Target, a DUF4352 domain-containing protein from Kocuria: MAAGSDERVLTFAVKDIEVDPACTGEFAGEPEVGHFVAVDIEAETAAQPTFDEAMQGQDYQFNPFSWKFIDANGTTANSVTSDGTYSCFSEAETLPDMIGAAERVTGKLVLDIPTTEGILVYEDPISGTAWEWNIPA

Starting design, a 77-residue minibinder: SNYVEVRTIYLLREDDDDDDGGRILLVADKEYNVNDPDDFSGVVTVVSGRGELERYDVDSLAEYEARIEELARRYRR

Predicted structure:
Amino acid sequence: MAAGSDERVLTFAVKDIEVDPACTGEFAGEPEVGHFVAVDIEAETAAQPTFDEAMQGQDYQFNPFSWKFIDANGTTANSVTSDGTYSCFSEAETLPDMIGAAERVTGKLVLDIPTTEGILVYEDPISGTAWEWNIPA
Amino acid sequence: SNYVEVRTIYLLREDDDDDDGGRILLVADKEYNVNDPDDFSGVVTVVSGRGELERYDVDSLAEYEARIEELARRYRR
């Protein structure tokens, strides 16, 4: 008997983090900040009504601005996105902007960070709880 | 990497118009080695709009699941 199964809203898995990935997009640019980082994400959402109750009527957004990077000196980067982060991979490989109820998605989210050593931080938009990874992974 | 990192979010209590804290969520994080599932760590956190209410570090899948079950039961209306 799995407790909490009726209360489940979202599962969010980080499957891989790659620094300086080989971009495959047709018009892929170069990093503006320093280095691209590709985060492989798999996510699954509950059906209604549970999803809507938790999300207050909104879809869950995979917003790059929920991410931060803290370098080896403890300095938070001013930005983790650039124009190139949106074109590094094809549409088919890219994580969609959002996920609605009763969906499962997989794809890459690309960030642009100033150095290759530090801590990548995701601040979950619905809980506000931070989730962290060492870079390089 | 051989590690998978998973966050699961649960709705424990819906937002109530009379409560400034808003809805209560359980955030269950785990990290484990796909080649050795006993190589496991997790954190289970209960949060509201006013902040973190409870936090538990867990060292096994069994403890992770048990804590989620206990908290879901405790916060159920």

The site ran along a target strand, where the binder's first strand paired backbone to backbone with target residues from Glu7 to Val14. Beside it lay the target's Trp131, Trp133 and Asp124, a loop bearing Ile126 and Ser127, and a helix bearing Glu53 and Ala54. Every structure and binding effect described here was computed, not measured. Below, residues belong to the binder unless marked as the target's.

The first mutant, Asp15Leu with Arg23Leu, left predicted binding about unchanged. On the second strand, Arg23 had hydrogen-bonded to the backbone of target Ala54 and Ile126, whereas leucine simply rested against that alanine. Loop residue 15 lost a faint contact with target Gln56. The starting design remained the current lead.

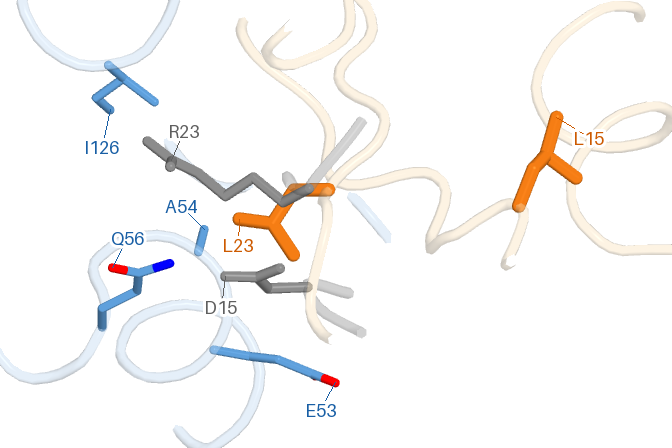
Arg23Leu and Asp15Leu near target Glu53, Ala54, Gln56 and Ile126, with old side chains gray, new ones orange and target residues blue. These views use one predicted model apiece and draw its polar contacts as dashes; the discussion ignores those that don't recur across predictions.

Val6Leu with Arg76Gln had a neutral predicted effect. The longer Leu6 reached target Thr11 and Ala13, which valine had only grazed. Near the binder's C-terminus, Gln76 replaced a salt bridge to target Glu7 with a hydrogen bond. Neither substitution was kept.

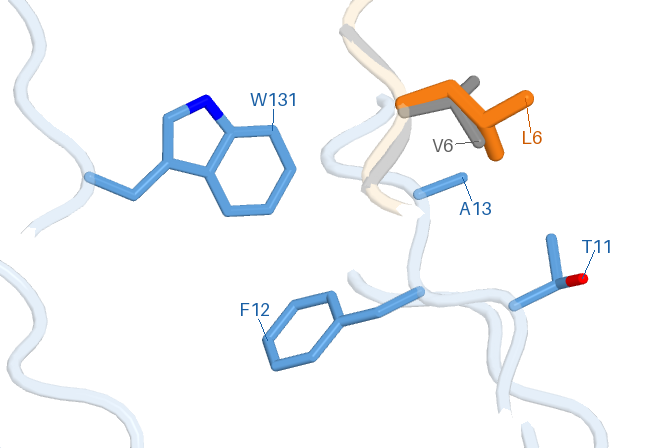
Val6Leu beside target Thr11, Phe12, Ala13 and Trp131.

Leu11Met with Glu69Lys performed like the current lead in silico and was set aside. Methionine, also hydrophobic, preserved the first strand's backbone bond to target Glu7 and its packing against target Glu53 and Ala54. Helix residue 69 merely shifted from target Ala3 to Ala2.

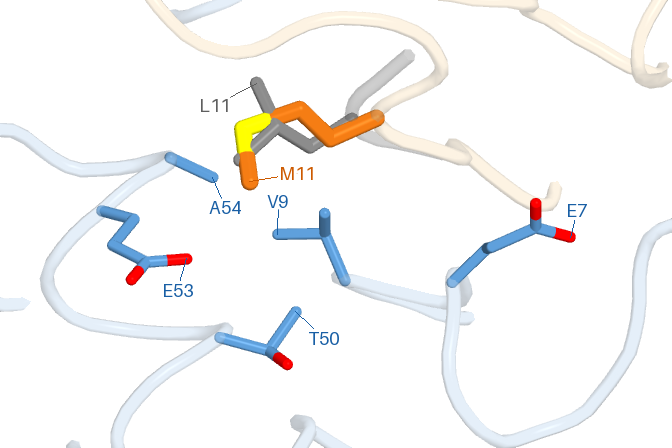
Leu11Met with target Glu7, Glu53 and Ala54.

Combining Glu5Arg, Arg23Tyr and Tyr64Gln brought no predicted gain or loss, so the current lead stood. Arg5 still lay against target Trp131 and Trp133, but its side chain bonded to the backbone of target Glu132 instead of to Trp133. Tyr23 found the target's Glu53 backbone and Gln56, while helix position 64 stayed out of contact.

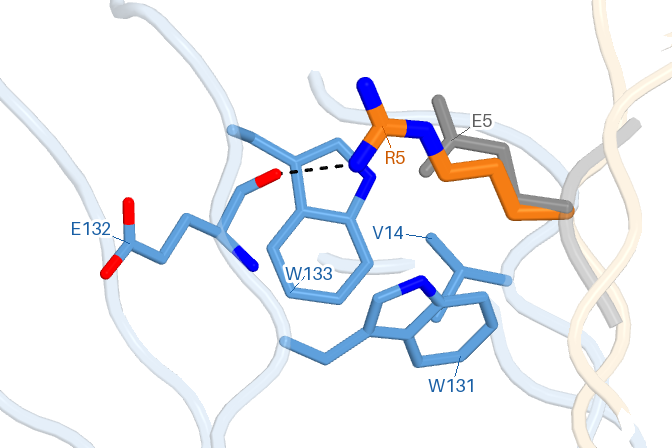
Glu5Arg among target Val14, Trp131, Glu132 and Trp133.

The mutant carrying Arg7Asp, Ile9Tyr and Asp15His was predicted to destabilize the complex severely and was dropped. Arg7 had formed a salt bridge with target Asp124 and hydrogen bonds to the backbone of target Thr129 and Ala130. Aspartate lost these and put a negative charge near that acid, a plausible source of repulsion. Tyr9 bonded to target Asp124 but gave up isoleucine's packing on target Ile126, and His15 made no lasting contact. The blame could not be assigned to one substitution.

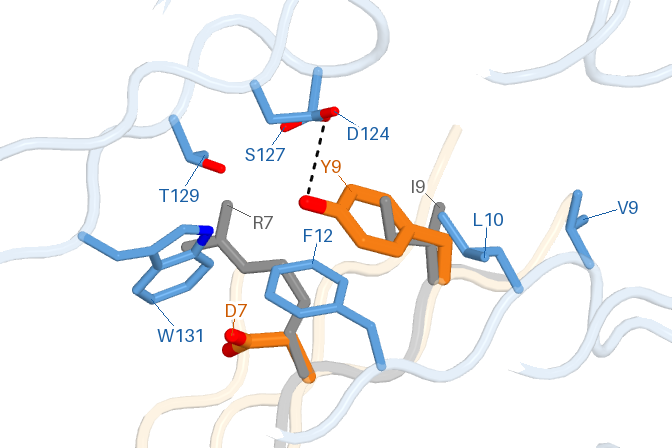
Ile9Tyr and Arg7Asp near target Leu10, Phe12, Asp124 and Trp131.

Val6Leu alone made no appreciable difference to predicted binding and was not retained. Leucine again packed against target Thr11 and Ala13, while neighboring Arg7 lost its bond to the backbone of target Thr129. Extra bulk here seemed to offer little.

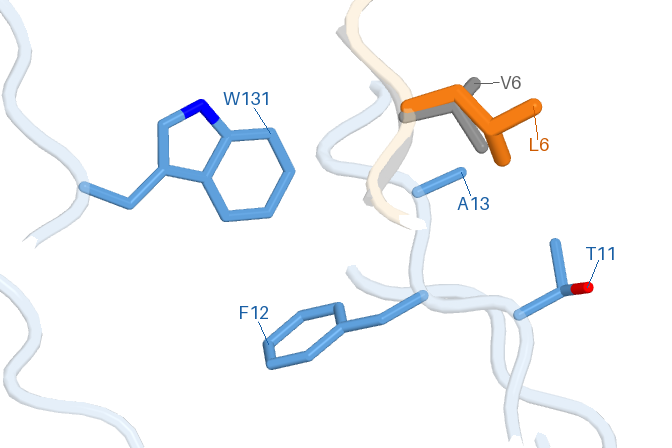
Val6Leu alongside target Thr11 and Ala13.

Leu25Trp with Glu31Arg outperformed the current lead in silico and replaced it. On the second strand, Leu25 had reached only target Ser127, whereas the broad indole ring spanned target Ala54, Ile126 and Ser127. Nearby, Arg23 traded a bond to the target's Ile126 backbone for one to its Glu53 backbone. Better coverage between the target's helix and loop was the likely benefit, although Arg31, without a steady contact, could have helped by complementing this acidic target's charge.

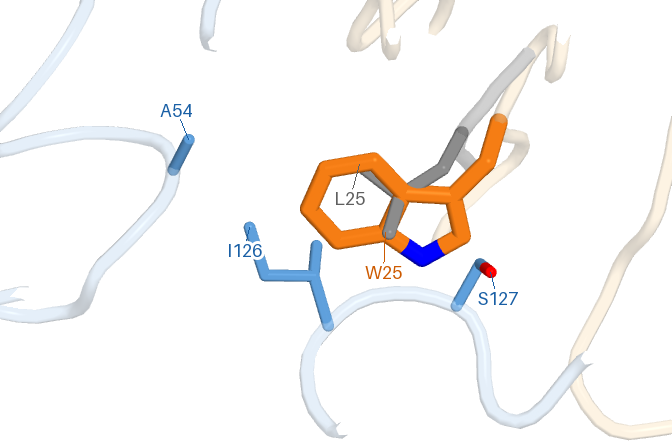
Leu25Trp with target Ala54, Ile126 and Ser127.

Glu5Asp produced a predicted gain, and this mutant became the current lead. The shorter acid kept the backbone pairing with target Val14 and the hydrogen bond to target Trp133, while its packing moved from that tryptophan to target Trp131. A shorter side chain has less freedom to lose on binding, which may have helped, since the contacts alone gave no clear reason.

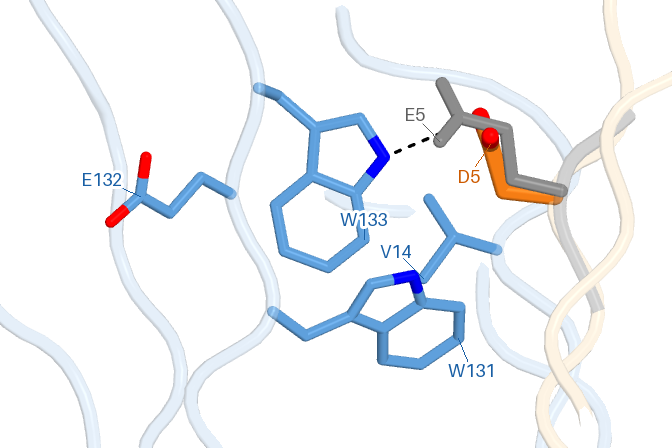
Glu5Asp near target Val14, Trp131 and Trp133.

With Asp5Gln and Arg7Leu, the predicted effect was negative, and both were discarded. Gln5 kept the hydrogen bond to target Trp133 but restored a longer side chain. Leu7 exchanged arginine's bonds to the backbone of target Thr129 and Ala130 for packing on target Phe12, Trp131 and Trp133. That hydrophobic contact looked reasonable, and either substitution could have caused the loss.

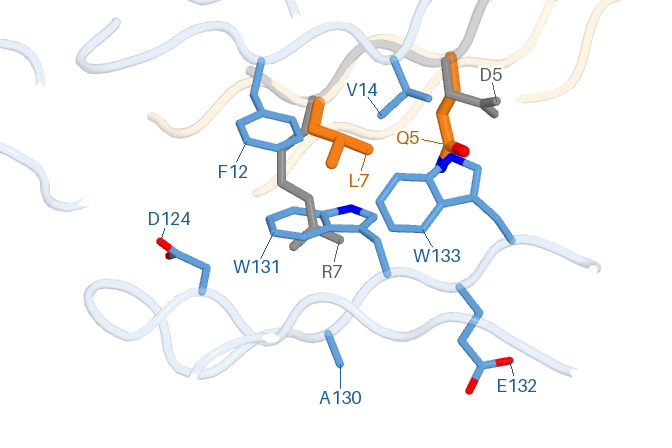
Arg7Leu and Asp5Gln near target Phe12, Val14, Trp131 and Trp133.

Arg7Val by itself was neutral in silico, leaving the current lead in place. Valine gave up the same hydrogen bonds and sat against target Phe12 and Trp131. Arginine's polar contacts thus appeared replaceable, perhaps because a β-branched residue suits a strand and packs compactly against aromatic rings.

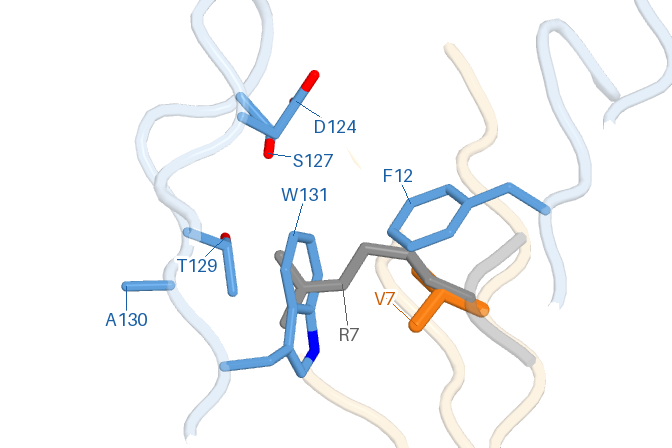
Arg7Val with target Phe12, Thr129, Ala130 and Trp131.

The mutant combining Asp5Thr, Arg7Val and Asp16Pro was expected to be a stronger binder and became the current lead. Thr5, another β-branched residue, kept the hydrogen bond to target Trp133 and packed against it, while Val7 again met target Phe12 and Trp131. Trp25 gained a bond to the backbone of target Ile126. Pro16 had no steady target contact but may have stiffened its loop. Since Arg7Val alone had been neutral, the gain presumably required one or both of its companions.

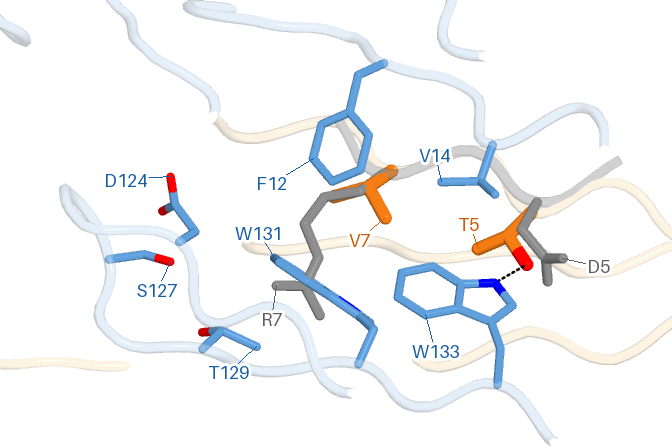
Arg7Val and Asp5Thr near target Phe12, Val14, Trp131 and Trp133.

Val7Arg with Arg23Tyr underperformed in silico and was rejected. Arg7 recovered hydrogen bonding to target Thr129, but Tyr23 only brushed target Glu53 and Gln56, where arginine had made a backbone hydrogen bond and packed. Trp25 also lost its bond to target Ile126. Arg23Tyr had been tolerated in an earlier combination, so any cost probably depended on its surroundings.

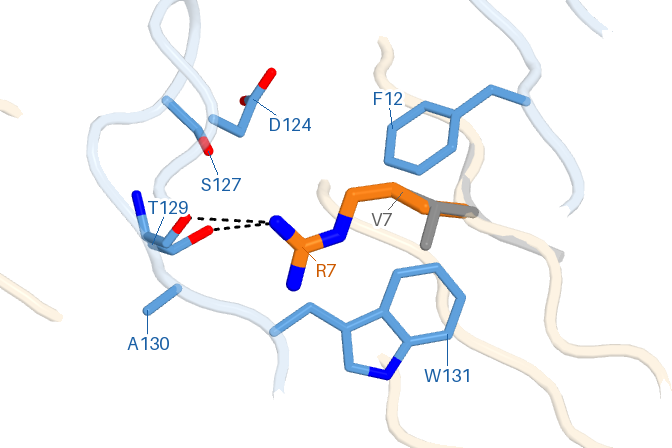
Val7Arg near target Phe12, Asp124, Thr129 and Trp131.

Predicted binding held steady with Asp29Ser and Glu54Asp, which were not adopted. On the second strand, serine preserved aspartate's hydrogen bond to target Trp131 without its packing, suggesting that a small polar group sufficed. Binder residue 54, on the fourth strand, was away from the interface.

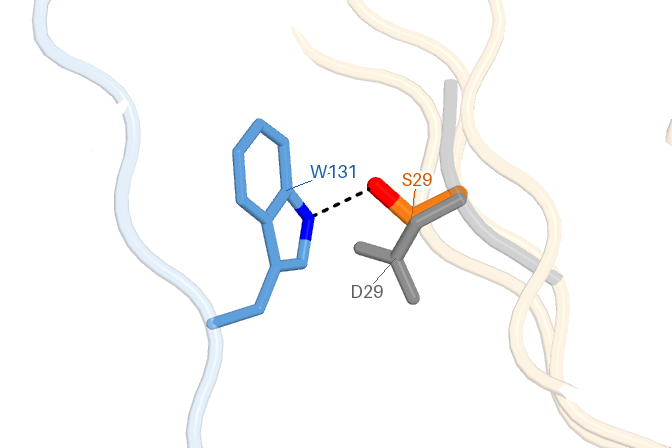
Asp29Ser beside target Trp131.

Ser41Thr had no notable predicted effect and was not kept. Neither side chain at this third-strand position engaged the target.

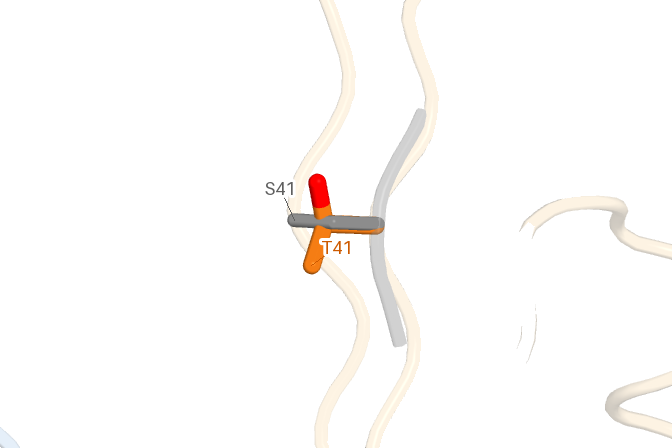
Ser41Thr, with no target residue close enough to be drawn.

Thr8Ser, Arg23Trp and Arg31His together matched the current lead in silico without displacing it. Ser8 kept the hydrogen bond to target Thr11 but no longer packed on target Arg8. Trp23 and His31 lost the arginines' bonds to the backbone of target Glu53 and Glu132, respectively. These contacts therefore seemed dispensable.

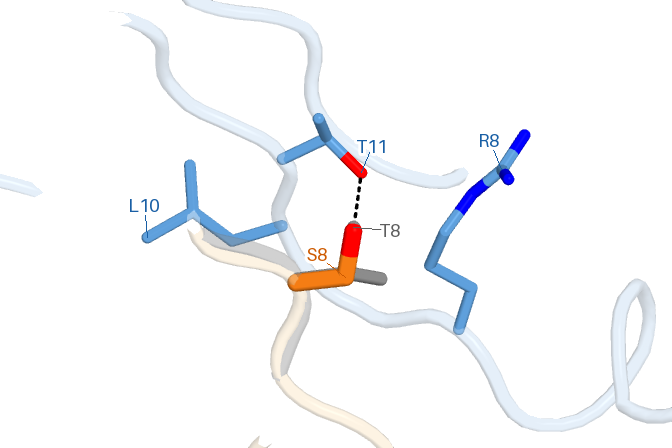
Thr8Ser with target Arg8, Leu10 and Thr11.

Asp29Ser, Ser60Thr and Ile68Val yielded neither a predicted gain nor a loss, and none was carried forward. Ser29 again bonded to target Trp131. Loop residue 60 stayed out of contact, and shortening helix residue 68 removed only a glancing touch on target Ala3.

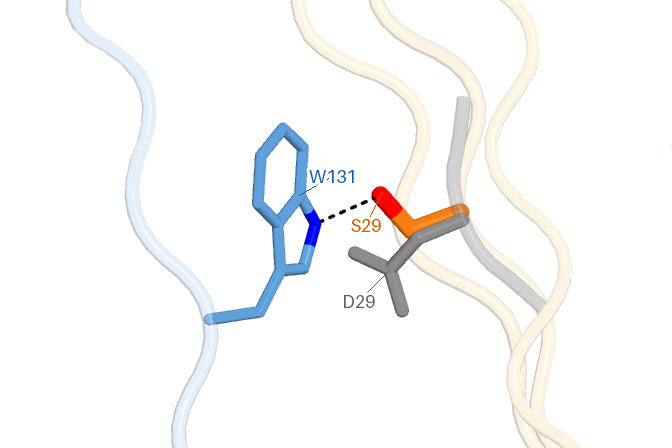
Asp29Ser next to target Trp131.

Val6Ile, Val7Leu and Tyr10Val, all on the first strand, gave a predicted loss and were abandoned. Ile6 packed on target Ala13, and Leu7 met the same aromatic rings as valine. Val10 no longer reached target Gly4 as tyrosine had, and adjacent Leu11 lost its backbone bond to target Glu7, suggesting that this end of the pairing had loosened. Leu7 had also featured in an earlier weaker mutant, but was never tested alone.

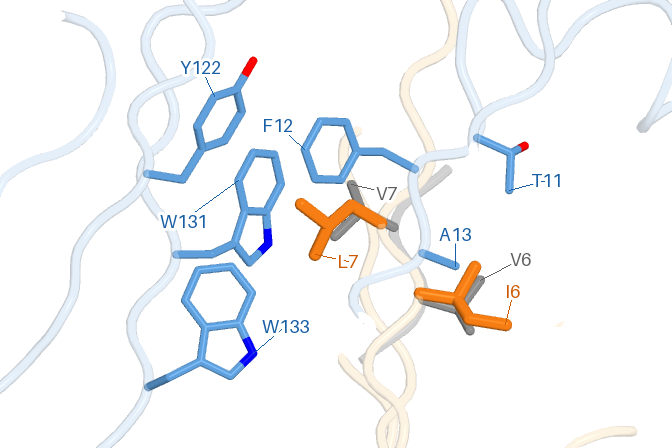
Val7Leu and Val6Ile near target Thr11, Phe12, Ala13 and Trp131.

For Glu14Pro with Asp29Ser and Ile68Val, the predicted effect was negligible, so the current lead was retained. Pro14, at the end of the first strand, grazed target Glu53, where glutamate had made no steady contact. Ser29 held its bond to target Trp131, and Val68 again fell short of the target.

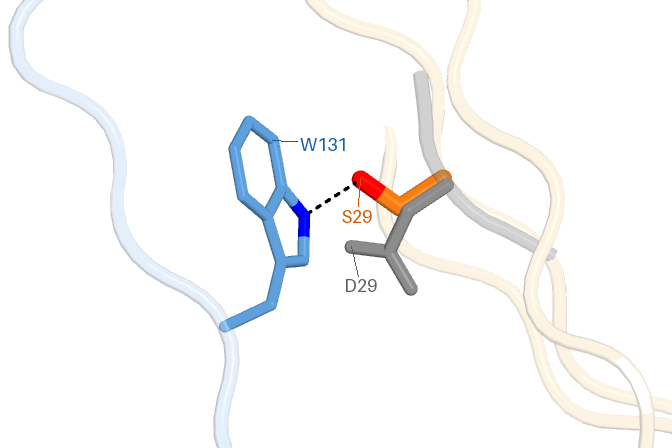
Asp29Ser and target Trp131.

Lys30Tyr, Tyr56Arg and Arg77Gln left predicted binding essentially level and were not taken up. Strand positions 30 and 56 did not engage the target before or after. Gln77 gave up a salt bridge to target Glu53, which may have been worth little at a flexible chain end.

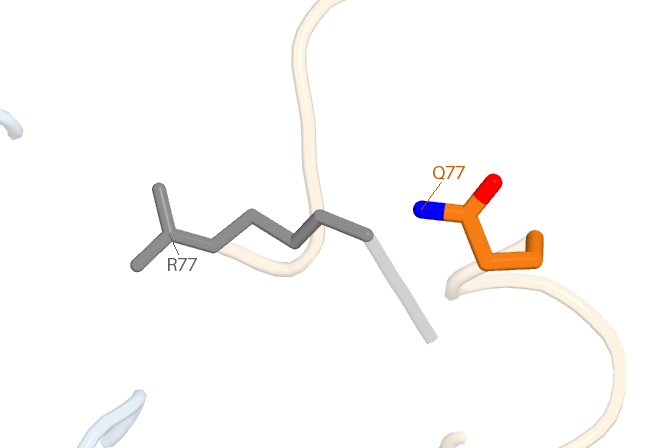
Arg77Gln, with the old binder laid onto the new pose and no target residue close enough to be drawn.

The best design overall carried Glu5Thr, Arg7Val, Asp16Pro, Leu25Trp and Glu31Arg. It was expected to be a much stronger binder than the starting design, and its interface was predicted with confidence.

Final design: SNYVTVVTIYLLREDPDDDDGGRIWLVADKRYNVNDPDDFSGVVTVVSGRGELERYDVDSLAEYEARIEELARRYRR

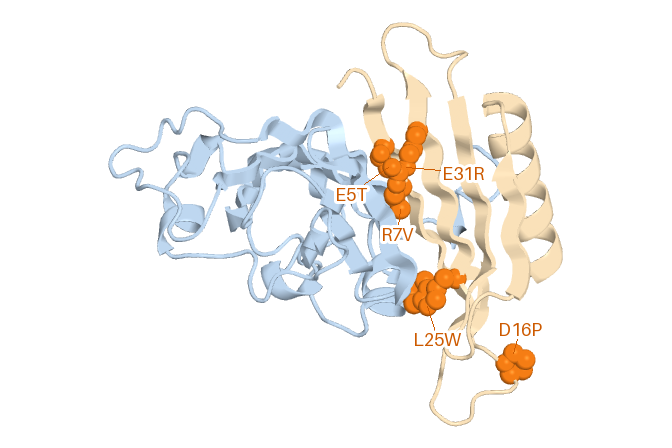
The whole final complex, with the target pale blue, the binder pale orange and side chains that differ from the start as orange spheres.

The predictions favored a binder built on strand pairing, with positions 5, 7, 9 and 11 bonded to the target's backbone from Val14 to Glu7. Position 5 did best with a short polar side chain, aspartate or threonine, bonding to target Trp133. Position 7 suited a compact valine against target Phe12 and Trp131, though arginine was also workable. Ile9, Tyr10 and a hydrophobic residue at 11 completed the strand. On the second strand, the preferred arrangement had a large aromatic at 25 spanning target Ala54, Ile126 and Ser127, and a small hydrogen-bonding residue at 29 beside target Trp131. Pro16 and Arg31 accompanied predicted gains but were never isolated.

The combinations to avoid, by the same predictions, were above all Asp7 with Tyr9, then those containing Leu7, with Gln5 or with Ile6 and Val10, and the return to Arg7 with Tyr23 in the best design. Extra bulk at 6, changes to the C-terminal salt bridges and the other substitutions away from the interface offered no evident predicted benefit.